Antibody side-chain changes against ribosomal protein uL23

The target, large ribosomal subunit protein uL23: MEIIIKPVLTEKMTALTDKQRKVAFIVAKEANKIEIKKAVEAMYGVNVLAVNTQRYQGTAKSRYTKAGVISGRTNSFKKAIVTLAEGDSIDFFSNI

The starting antibody Fv, heavy and light variable domains: VH: EVQLVESGGGLVQPGGSLRLSCAASGFTLSDYIMHWVRQAPGKGLEWVAYILADVGSKSYADSVKGRFTISADTSKNTAYLQMNSLRAEDTAVYYCARQSIEPGMANVLDYWGQGTLVTVSS VL: DIQMTQSPSSLSASVGDRVTITCRASQSIFILLAWYQQKPGKAPKLLIYSASNLQSGVPSRFSGSRSGTDFTLTISSLQPEDFATYYCQQTLTARPTFGQGTKVEIK

Predicted starting complex, target first:
Amino acid sequence: MEIIIKPVLTEKMTALTDKQRKVAFIVAKEANKIEIKKAVEAMYGVNVLAVNTQRYQGTAKSRYTKAGVISGRTNSFKKAIVTLAEGDSIDFFSNI
Amino acid sequence: EVQLVESGGGLVQPGGSLRLSCAASGFTLSDYIMHWVRQAPGKGLEWVAYILADVGSKSYADSVKGRFTISADTSKNTAYLQMNSLRAEDTAVYYCARQSIEPGMANVLDYWGQGTLVTVSS
Amino acid sequence: DIQMTQSPSSLSASVGDRVTITCRASQSIFILLAWYQQKPGKAPKLLIYSASNLQSGVPSRFSGSRSGTDFTLTISSLQPEDFATYYCQQTLTARPTFGQGTKVEIK
């Protein structure tokens, strides 16, 4: 199972990274906080103090057809916000 | 000194199997994400799979999913690629590579082995 | 998946020439790009990470730059040992994606 899929790099998340040492990732739906912490640490060379997760169920969609109602959902995903140790950072935007 | 040594390549018929080994020295393999990357003769680099042994995290390229299995034996500091149902298009030099844990080098492959040749031919 | 397109596929140049190789990402990858050098019969070797940072031991004639999704590897004065194929790799995601390579040949 791939645990860390990609970083979330929106204006909101960029602000959290700059001010609160928090970085967001899209992660596997089955991944737990311990696995996420270890994977982020191995991938980015940082120390992770905390992981907060939010599961997104996807958007329910319904269509009306002659045969009846077809119901479904858009893709679900899990988002993790990791809090980095003091002095650690992950830099997506600038050169050293 | 960081070293990666691949072995287990050879000639195999289509539908056959091989197991490649990547013996690591100079670092603890389970602390790093380890990759297999292949290169068909005269062609570019193609990522195959990775493992983070500490948590059992694995990922595969679509072209090999269901046929190849990446694994590690941390007591031997060695990663493996079990290749089943081999096809002619799997003919390549197979490299193992280590992902860096240095700040600013996320997802960068900082050390590579010298590769092992797999030839799939009738 | 993020596609990386290199150009040119090959080039010929003389010792002392300035050589420029381009890599374009199919979407924004920010500064997260690596360059590798591969000599015939050898494994790839990391040259540049984060678009412009030289790996330890890489000669200063190598440099990297970024403009949006376009990335450039420059060799300011080509040397005989720079005959190689060069690959870019996006480093935004854990699943690497490589460009198809640029072969540099000496005239």

The site on the target combined a helical stretch from Glu35 to Tyr44, the N-terminal segment from Met1 to Leu9, and a loop near the C-terminus carrying Phe92 and Phe93. At the start, the heavy chain lay against the helix and the first few target residues, while the light chain covered the phenylalanine loop and reached target Glu2, Pro7 and Met43. Antibody residues are labelled heavy or light and numbered sequentially along each chain.

All structures and effects described here were computed from a model of the interface, and none was measured. Each trial made one change to the parent, meaning the best design up to that point.

Trial 1. Light Ala94 to Val came out behind the starting design in the prediction. The alanine, in CDR-L3, had rested against target Met43. The valine variant could not be placed reliably on the target, so its contacts are unknown. A branched side chain may have been too bulky for a spot where a methyl group already reached the methionine. The alanine was retained.

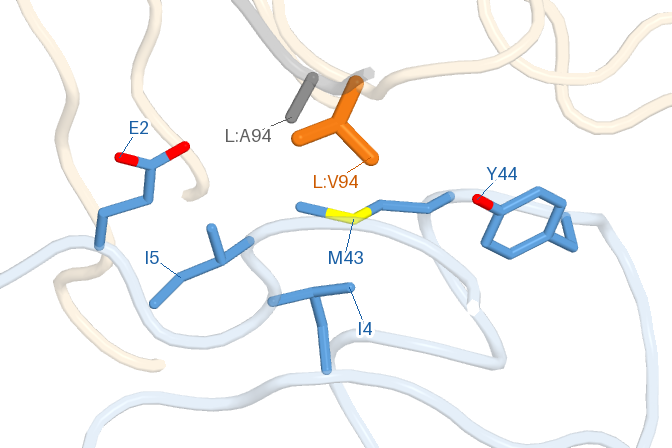
Light Ala94 to Val near target Met43, Tyr44 and Glu2, with the old side chain gray, the new one orange and target residues blue. Only one of the repeated predictions is pictured each time, with dashes for its possible hydrogen bonds; the description keeps to bonds found in a majority of the models.

Trial 2. Changing heavy Ile33 to Thr reduced predicted binding. This CDR-H1 isoleucine also lay against target Met43, and again the variant had no dependable docked position. Threonine keeps the branch but is shorter and carries a hydroxyl, which would plausibly make it a poorer cover for a greasy methionine. The parent stayed as it was.

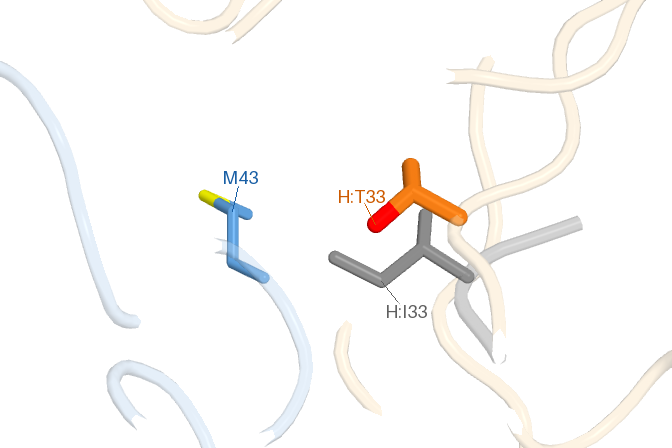
Heavy Ile33 to Thr, with target Met43.

Trial 3. Light Ile31 to Asp fell far behind in the prediction. From CDR-L1, the isoleucine had touched target Phe92, Phe93 and Ser94. The aspartate model was too uncertain to interpret, but burying a carboxylate against aromatic rings means stripping its water with little in return. Nearby target Asp91 may have added repulsion. The change was dropped.

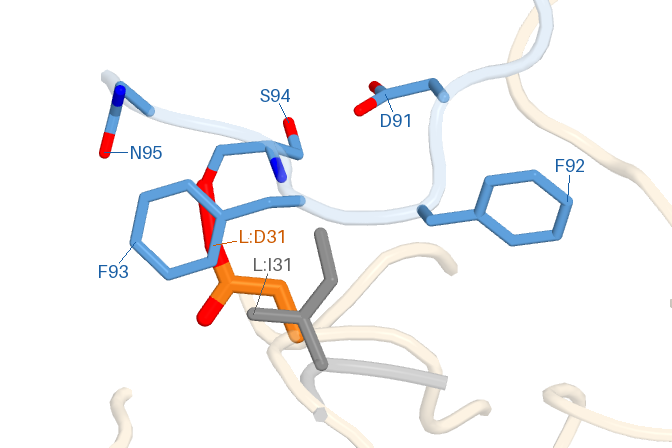
Light Ile31 to Asp beside the target segment from Asp91 to Asn95.

Trial 4. With light Leu32 changed to Asp, predicted binding was greatly reduced. The leucine had sat against target Phe92, and no trustworthy arrangement emerged without it. Taken with the previous trial, this suggested that the phenylalanine loop needed nonpolar cover and tolerated acid poorly. The leucine remained.

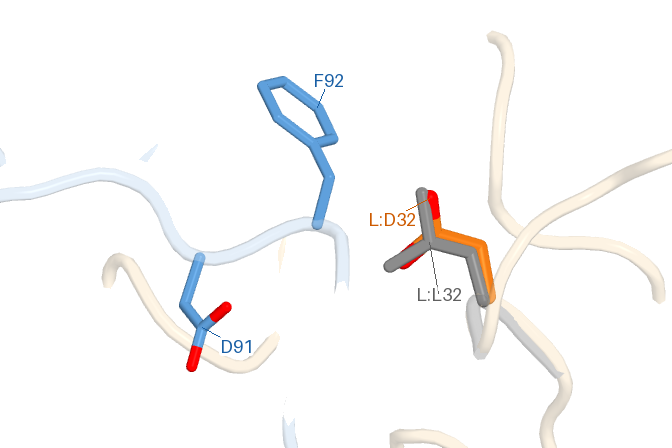
Light Leu32 to Asp, with the variant superimposed on the parent's pose, near target Asp91 and Phe92.

Trial 5. Heavy Val55 to Ile improved predicted binding. The CDR-H2 valine had contacted target Ile3, Glu35 and Lys38, and the isoleucine kept only the last two. Elsewhere, heavy Ile33 gained target Ala42, while heavy Leu52 lost target Ala39 and heavy Ser57 lost target Ile3. The extra carbon may have fitted better against the aliphatic stems of the two charged helix residues, although the contacts alone did not account for the gain. This variant became the parent.

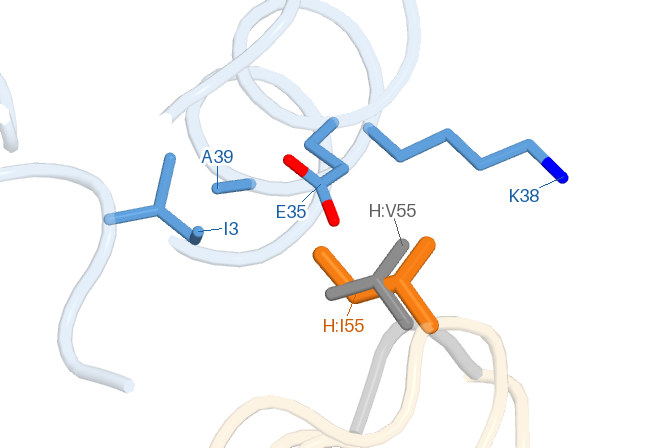
Heavy Val55 to Ile among target Ile3, Glu35, Lys38 and Ala39.

Trial 6. Heavy Ile101 to Arg came out ahead in the prediction. The CDR-H3 isoleucine had leaned on target Ala42. Arginine preserved that contact and added a hydrogen bond to the backbone of target Glu41. Its long stem and positively charged tip probably suited the end of the helix, where carbonyl oxygens tend to be exposed. Heavy Ile33 lost its contact with target Ala42, and light Ile31 lost a backbone hydrogen bond to target Phe92. The arginine was carried forward alongside heavy Ile55.

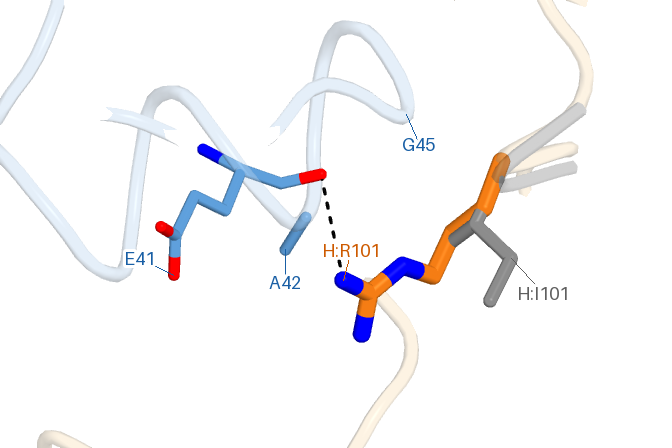
Heavy Ile101 to Arg, with target Glu41, Ala42 and Gly45.

Trial 7. Replacing heavy Ser100 with Trp reduced predicted binding. The serine had only grazed target Ala42 and Met43, and the much larger tryptophan merely brushed that alanine. Heavy Ile33 regained target Ala42, but heavy Arg101 lost its hydrogen bond to target Glu41. The ring seems to have disturbed CDR-H3 without finding a surface of its own, and the serine stayed.

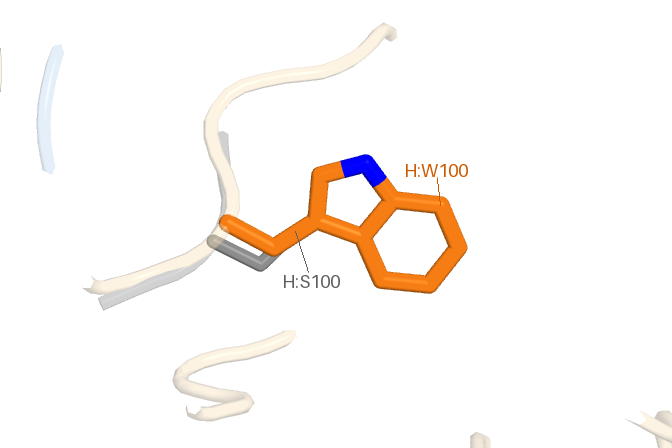
Heavy Ser100 to Trp, with no target residue near enough to be drawn.

Trial 8. Light Phe30 to Leu left predicted binding essentially unchanged. Leucine met target Leu9 and Phe93 just as the phenylalanine had, so an aromatic ring appeared unnecessary at this CDR-L1 position. The parent kept its phenylalanine.

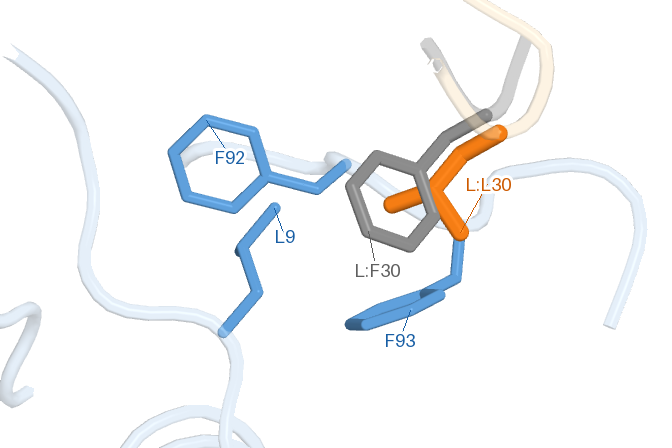
Light Phe30 to Leu, with target Leu9, Phe92 and Phe93.

Trial 9. Light Phe30 to Ile came out about level with the parent in the prediction. Isoleucine held on to target Leu9 and Phe93 and also reached target Phe92. The added contact brought no clear benefit, perhaps because light Ile31 and Leu32 already covered that ring. The change was not adopted.

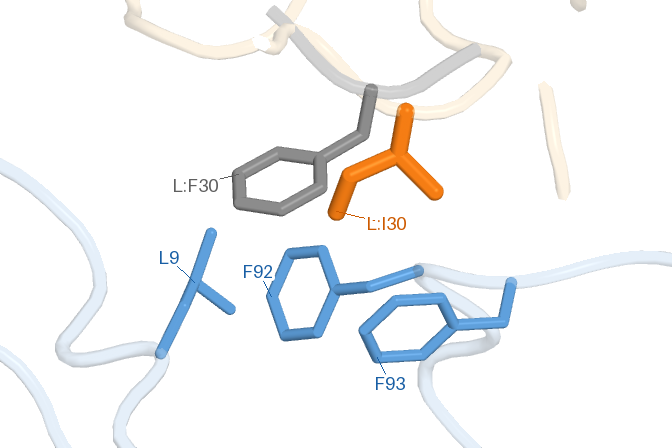
Light Phe30 to Ile, with target Leu9, Phe92 and Phe93.

Trial 10. Heavy Ala106 to Lys sharply reduced predicted binding. The CDR-H3 alanine had lain against target Tyr44. Lysine kept that contact and extended to target Ile90 and Asp91, but formed no salt bridge with the aspartate. A long, charged side chain was probably costly to fit into this space, despite touching more of the target. The alanine was kept.

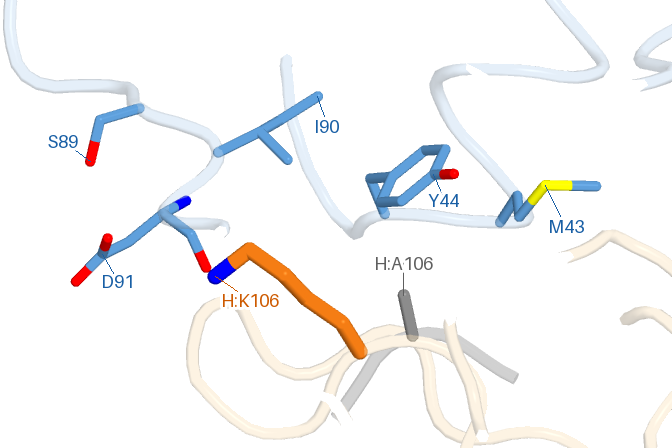
Heavy Ala106 to Lys near target Met43, Tyr44, Ile90 and Asp91.

Trial 11. Heavy Asn107 to Ser came out behind in the prediction. The CDR-H3 asparagine had made contact with target Met43, which the shorter serine hardly reached. Since both are polar, the likely cause was lost reach, leaving the methionine less well enclosed. The parent was unaltered.

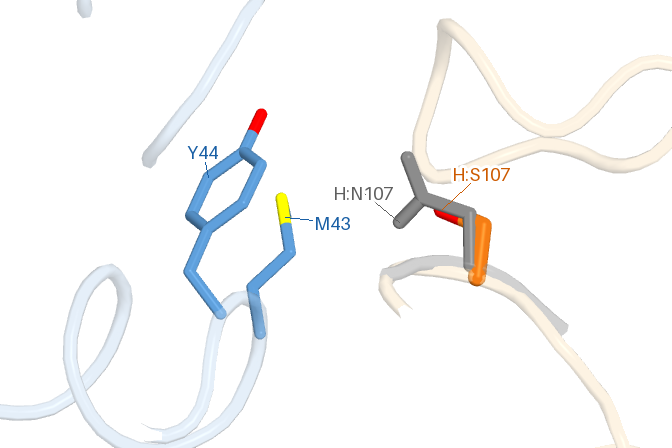
Heavy Asn107 to Ser, with target Met43 and Tyr44.

Trial 12. Changing heavy Lys58 to Met made no real difference to predicted binding. This CDR-H2 residue had formed main-chain hydrogen bonds with target Met1 and Glu2, and only the one to target Met1 persisted. Because the pairing used backbone atoms, the side chain's charge probably mattered little. The lysine was left in place.

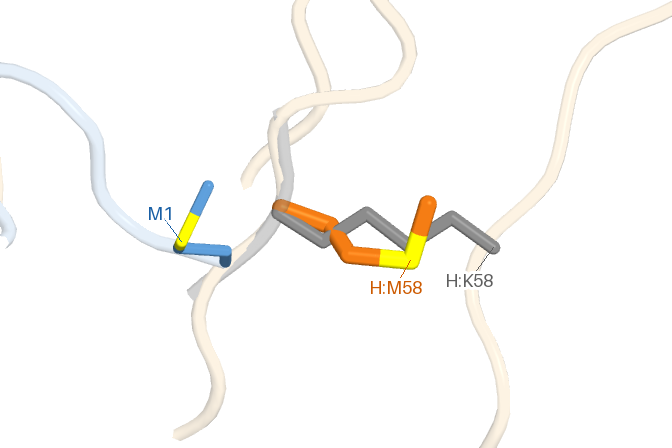
Heavy Lys58 to Met, with target Met1.

Trial 13. Heavy Arg101 to Val reduced predicted binding. Valine gave up the hydrogen bond to target Glu41 and only skimmed target Ala42 and Gly45. Heavy Ile33 picked up target Ala42, and light Phe30 and Ile31 gained, respectively, a contact and a backbone hydrogen bond with target Phe92, but these did not compensate. Valine was probably too short to engage the helix end, and the arginine stayed.

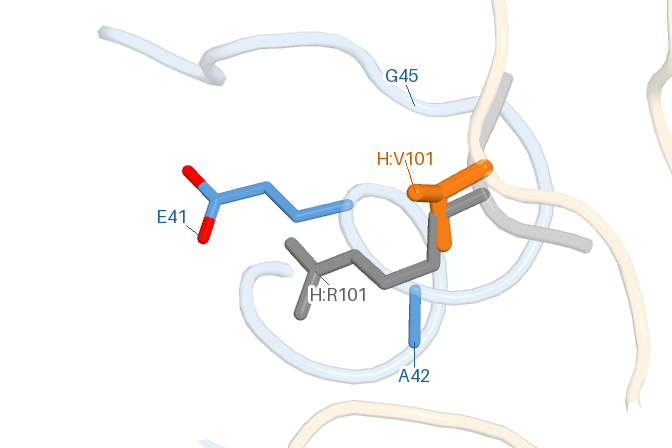
Heavy Arg101 to Val, with target Glu41, Ala42 and Gly45.

Trial 14. Heavy Arg101 to Pro finished behind the parent in the prediction. The contacts with target Glu41 and Ala42 both disappeared, leaving a faint touch on target Gly45. Proline may also have constrained the loop, but the simplest reading across the four residues tried here was that length helped, with a polar, charged tip adding something further. Arginine was again retained.

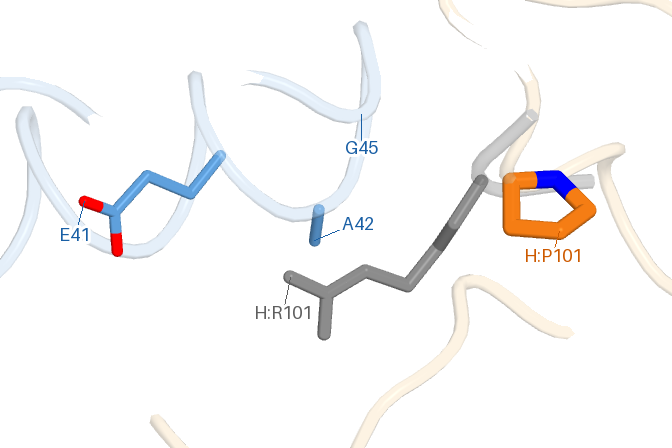
Heavy Arg101 to Pro, with target Glu41, Ala42 and Gly45.

Trial 15. With light Phe30 changed to Val, predicted binding held roughly steady. Valine lost target Leu9, kept target Phe93 and gained target Phe92. Nonpolar side chains of quite different sizes thus served about equally, suggesting a forgiving edge of the interface. The phenylalanine remained.

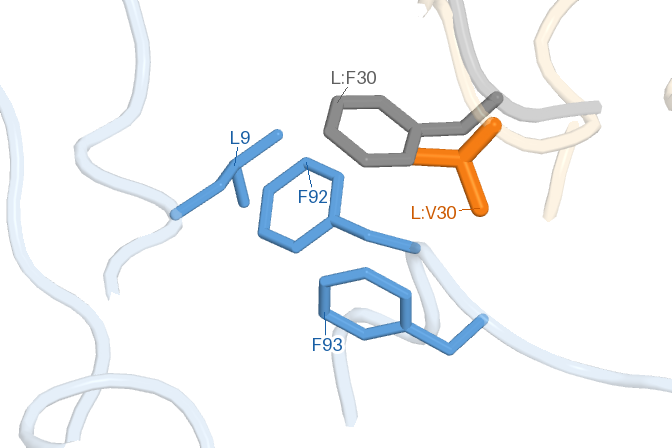
Light Phe30 to Val, with target Leu9, Phe92 and Phe93.

Trial 16. Light Thr93 to Ile came out ahead in the prediction. The CDR-L3 threonine had scarcely touched target Ile5, whereas isoleucine settled against target Lys6, presumably along its aliphatic portion. Heavy Ile33 regained target Ala42, heavy Asp54 added a packing contact with target Lys38, and heavy Asn107 formed a main-chain hydrogen bond with target Met43. The gain may therefore have reflected better seating overall. Heavy Arg101 lost its hydrogen bond to target Glu41, so that bond was evidently not essential. The isoleucine was kept.

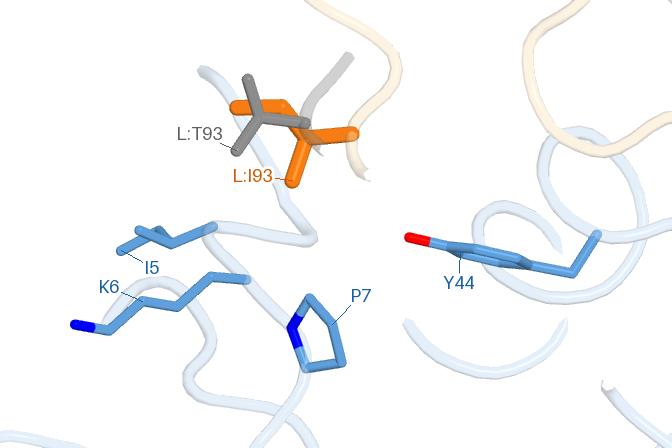
Light Thr93 to Ile, with target Ile5, Lys6, Pro7 and Tyr44.

The best design came from trial 16 and combined heavy Val55 to Ile, heavy Ile101 to Arg and light Thr93 to Ile. It came out far ahead of the starting design in the prediction, and its interface was modelled with confidence.

Its sequence: VH: EVQLVESGGGLVQPGGSLRLSCAASGFTLSDYIMHWVRQAPGKGLEWVAYILADIGSKSYADSVKGRFTISADTSKNTAYLQMNSLRAEDTAVYYCARQSREPGMANVLDYWGQGTLVTVSS VL: DIQMTQSPSSLSASVGDRVTITCRASQSIFILLAWYQQKPGKAPKLLIYSASNLQSGVPSRFSGSRSGTDFTLTISSLQPEDFATYYCQQTLIARPTFGQGTKVEIK

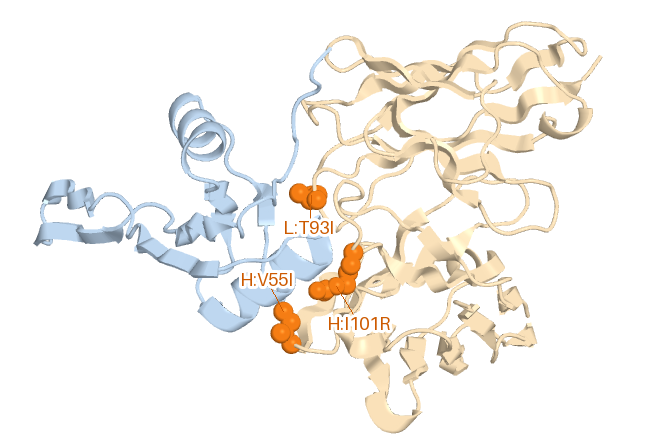
The final complex, with the target pale blue, the antibody pale orange and the side chains that differ from the start as orange spheres.

For this target, the predictions favored close, largely nonpolar cover of two patches. Around target Ala42, Met43 and Tyr44, they preferred isoleucine at heavy 33, the reach of asparagine at heavy 107, and small alanines at heavy 106 and light 94. Around target Phe92 and Phe93, they favored hydrophobic residues at light 31 and 32, while light 30 accepted every nonpolar residue tried.

At the margins, the predictions favored isoleucine at heavy 55 and light 93, against target Glu35, Lys38 and Lys6, and a long arginine at heavy 101 by the helix end. The salt bridge from heavy Asp54 to target Lys38 and the hydrogen bonds from heavy 57 to 59 to the target's N-terminus were present in both the starting and final models, though only heavy 58 was varied among them. The changes predicted to be most harmful were acids facing the phenylalanine loop and lysine at heavy 106. Extra bulk at light 94 or heavy 100, and shorter side chains at heavy 33, 101 or 107, were also disfavored.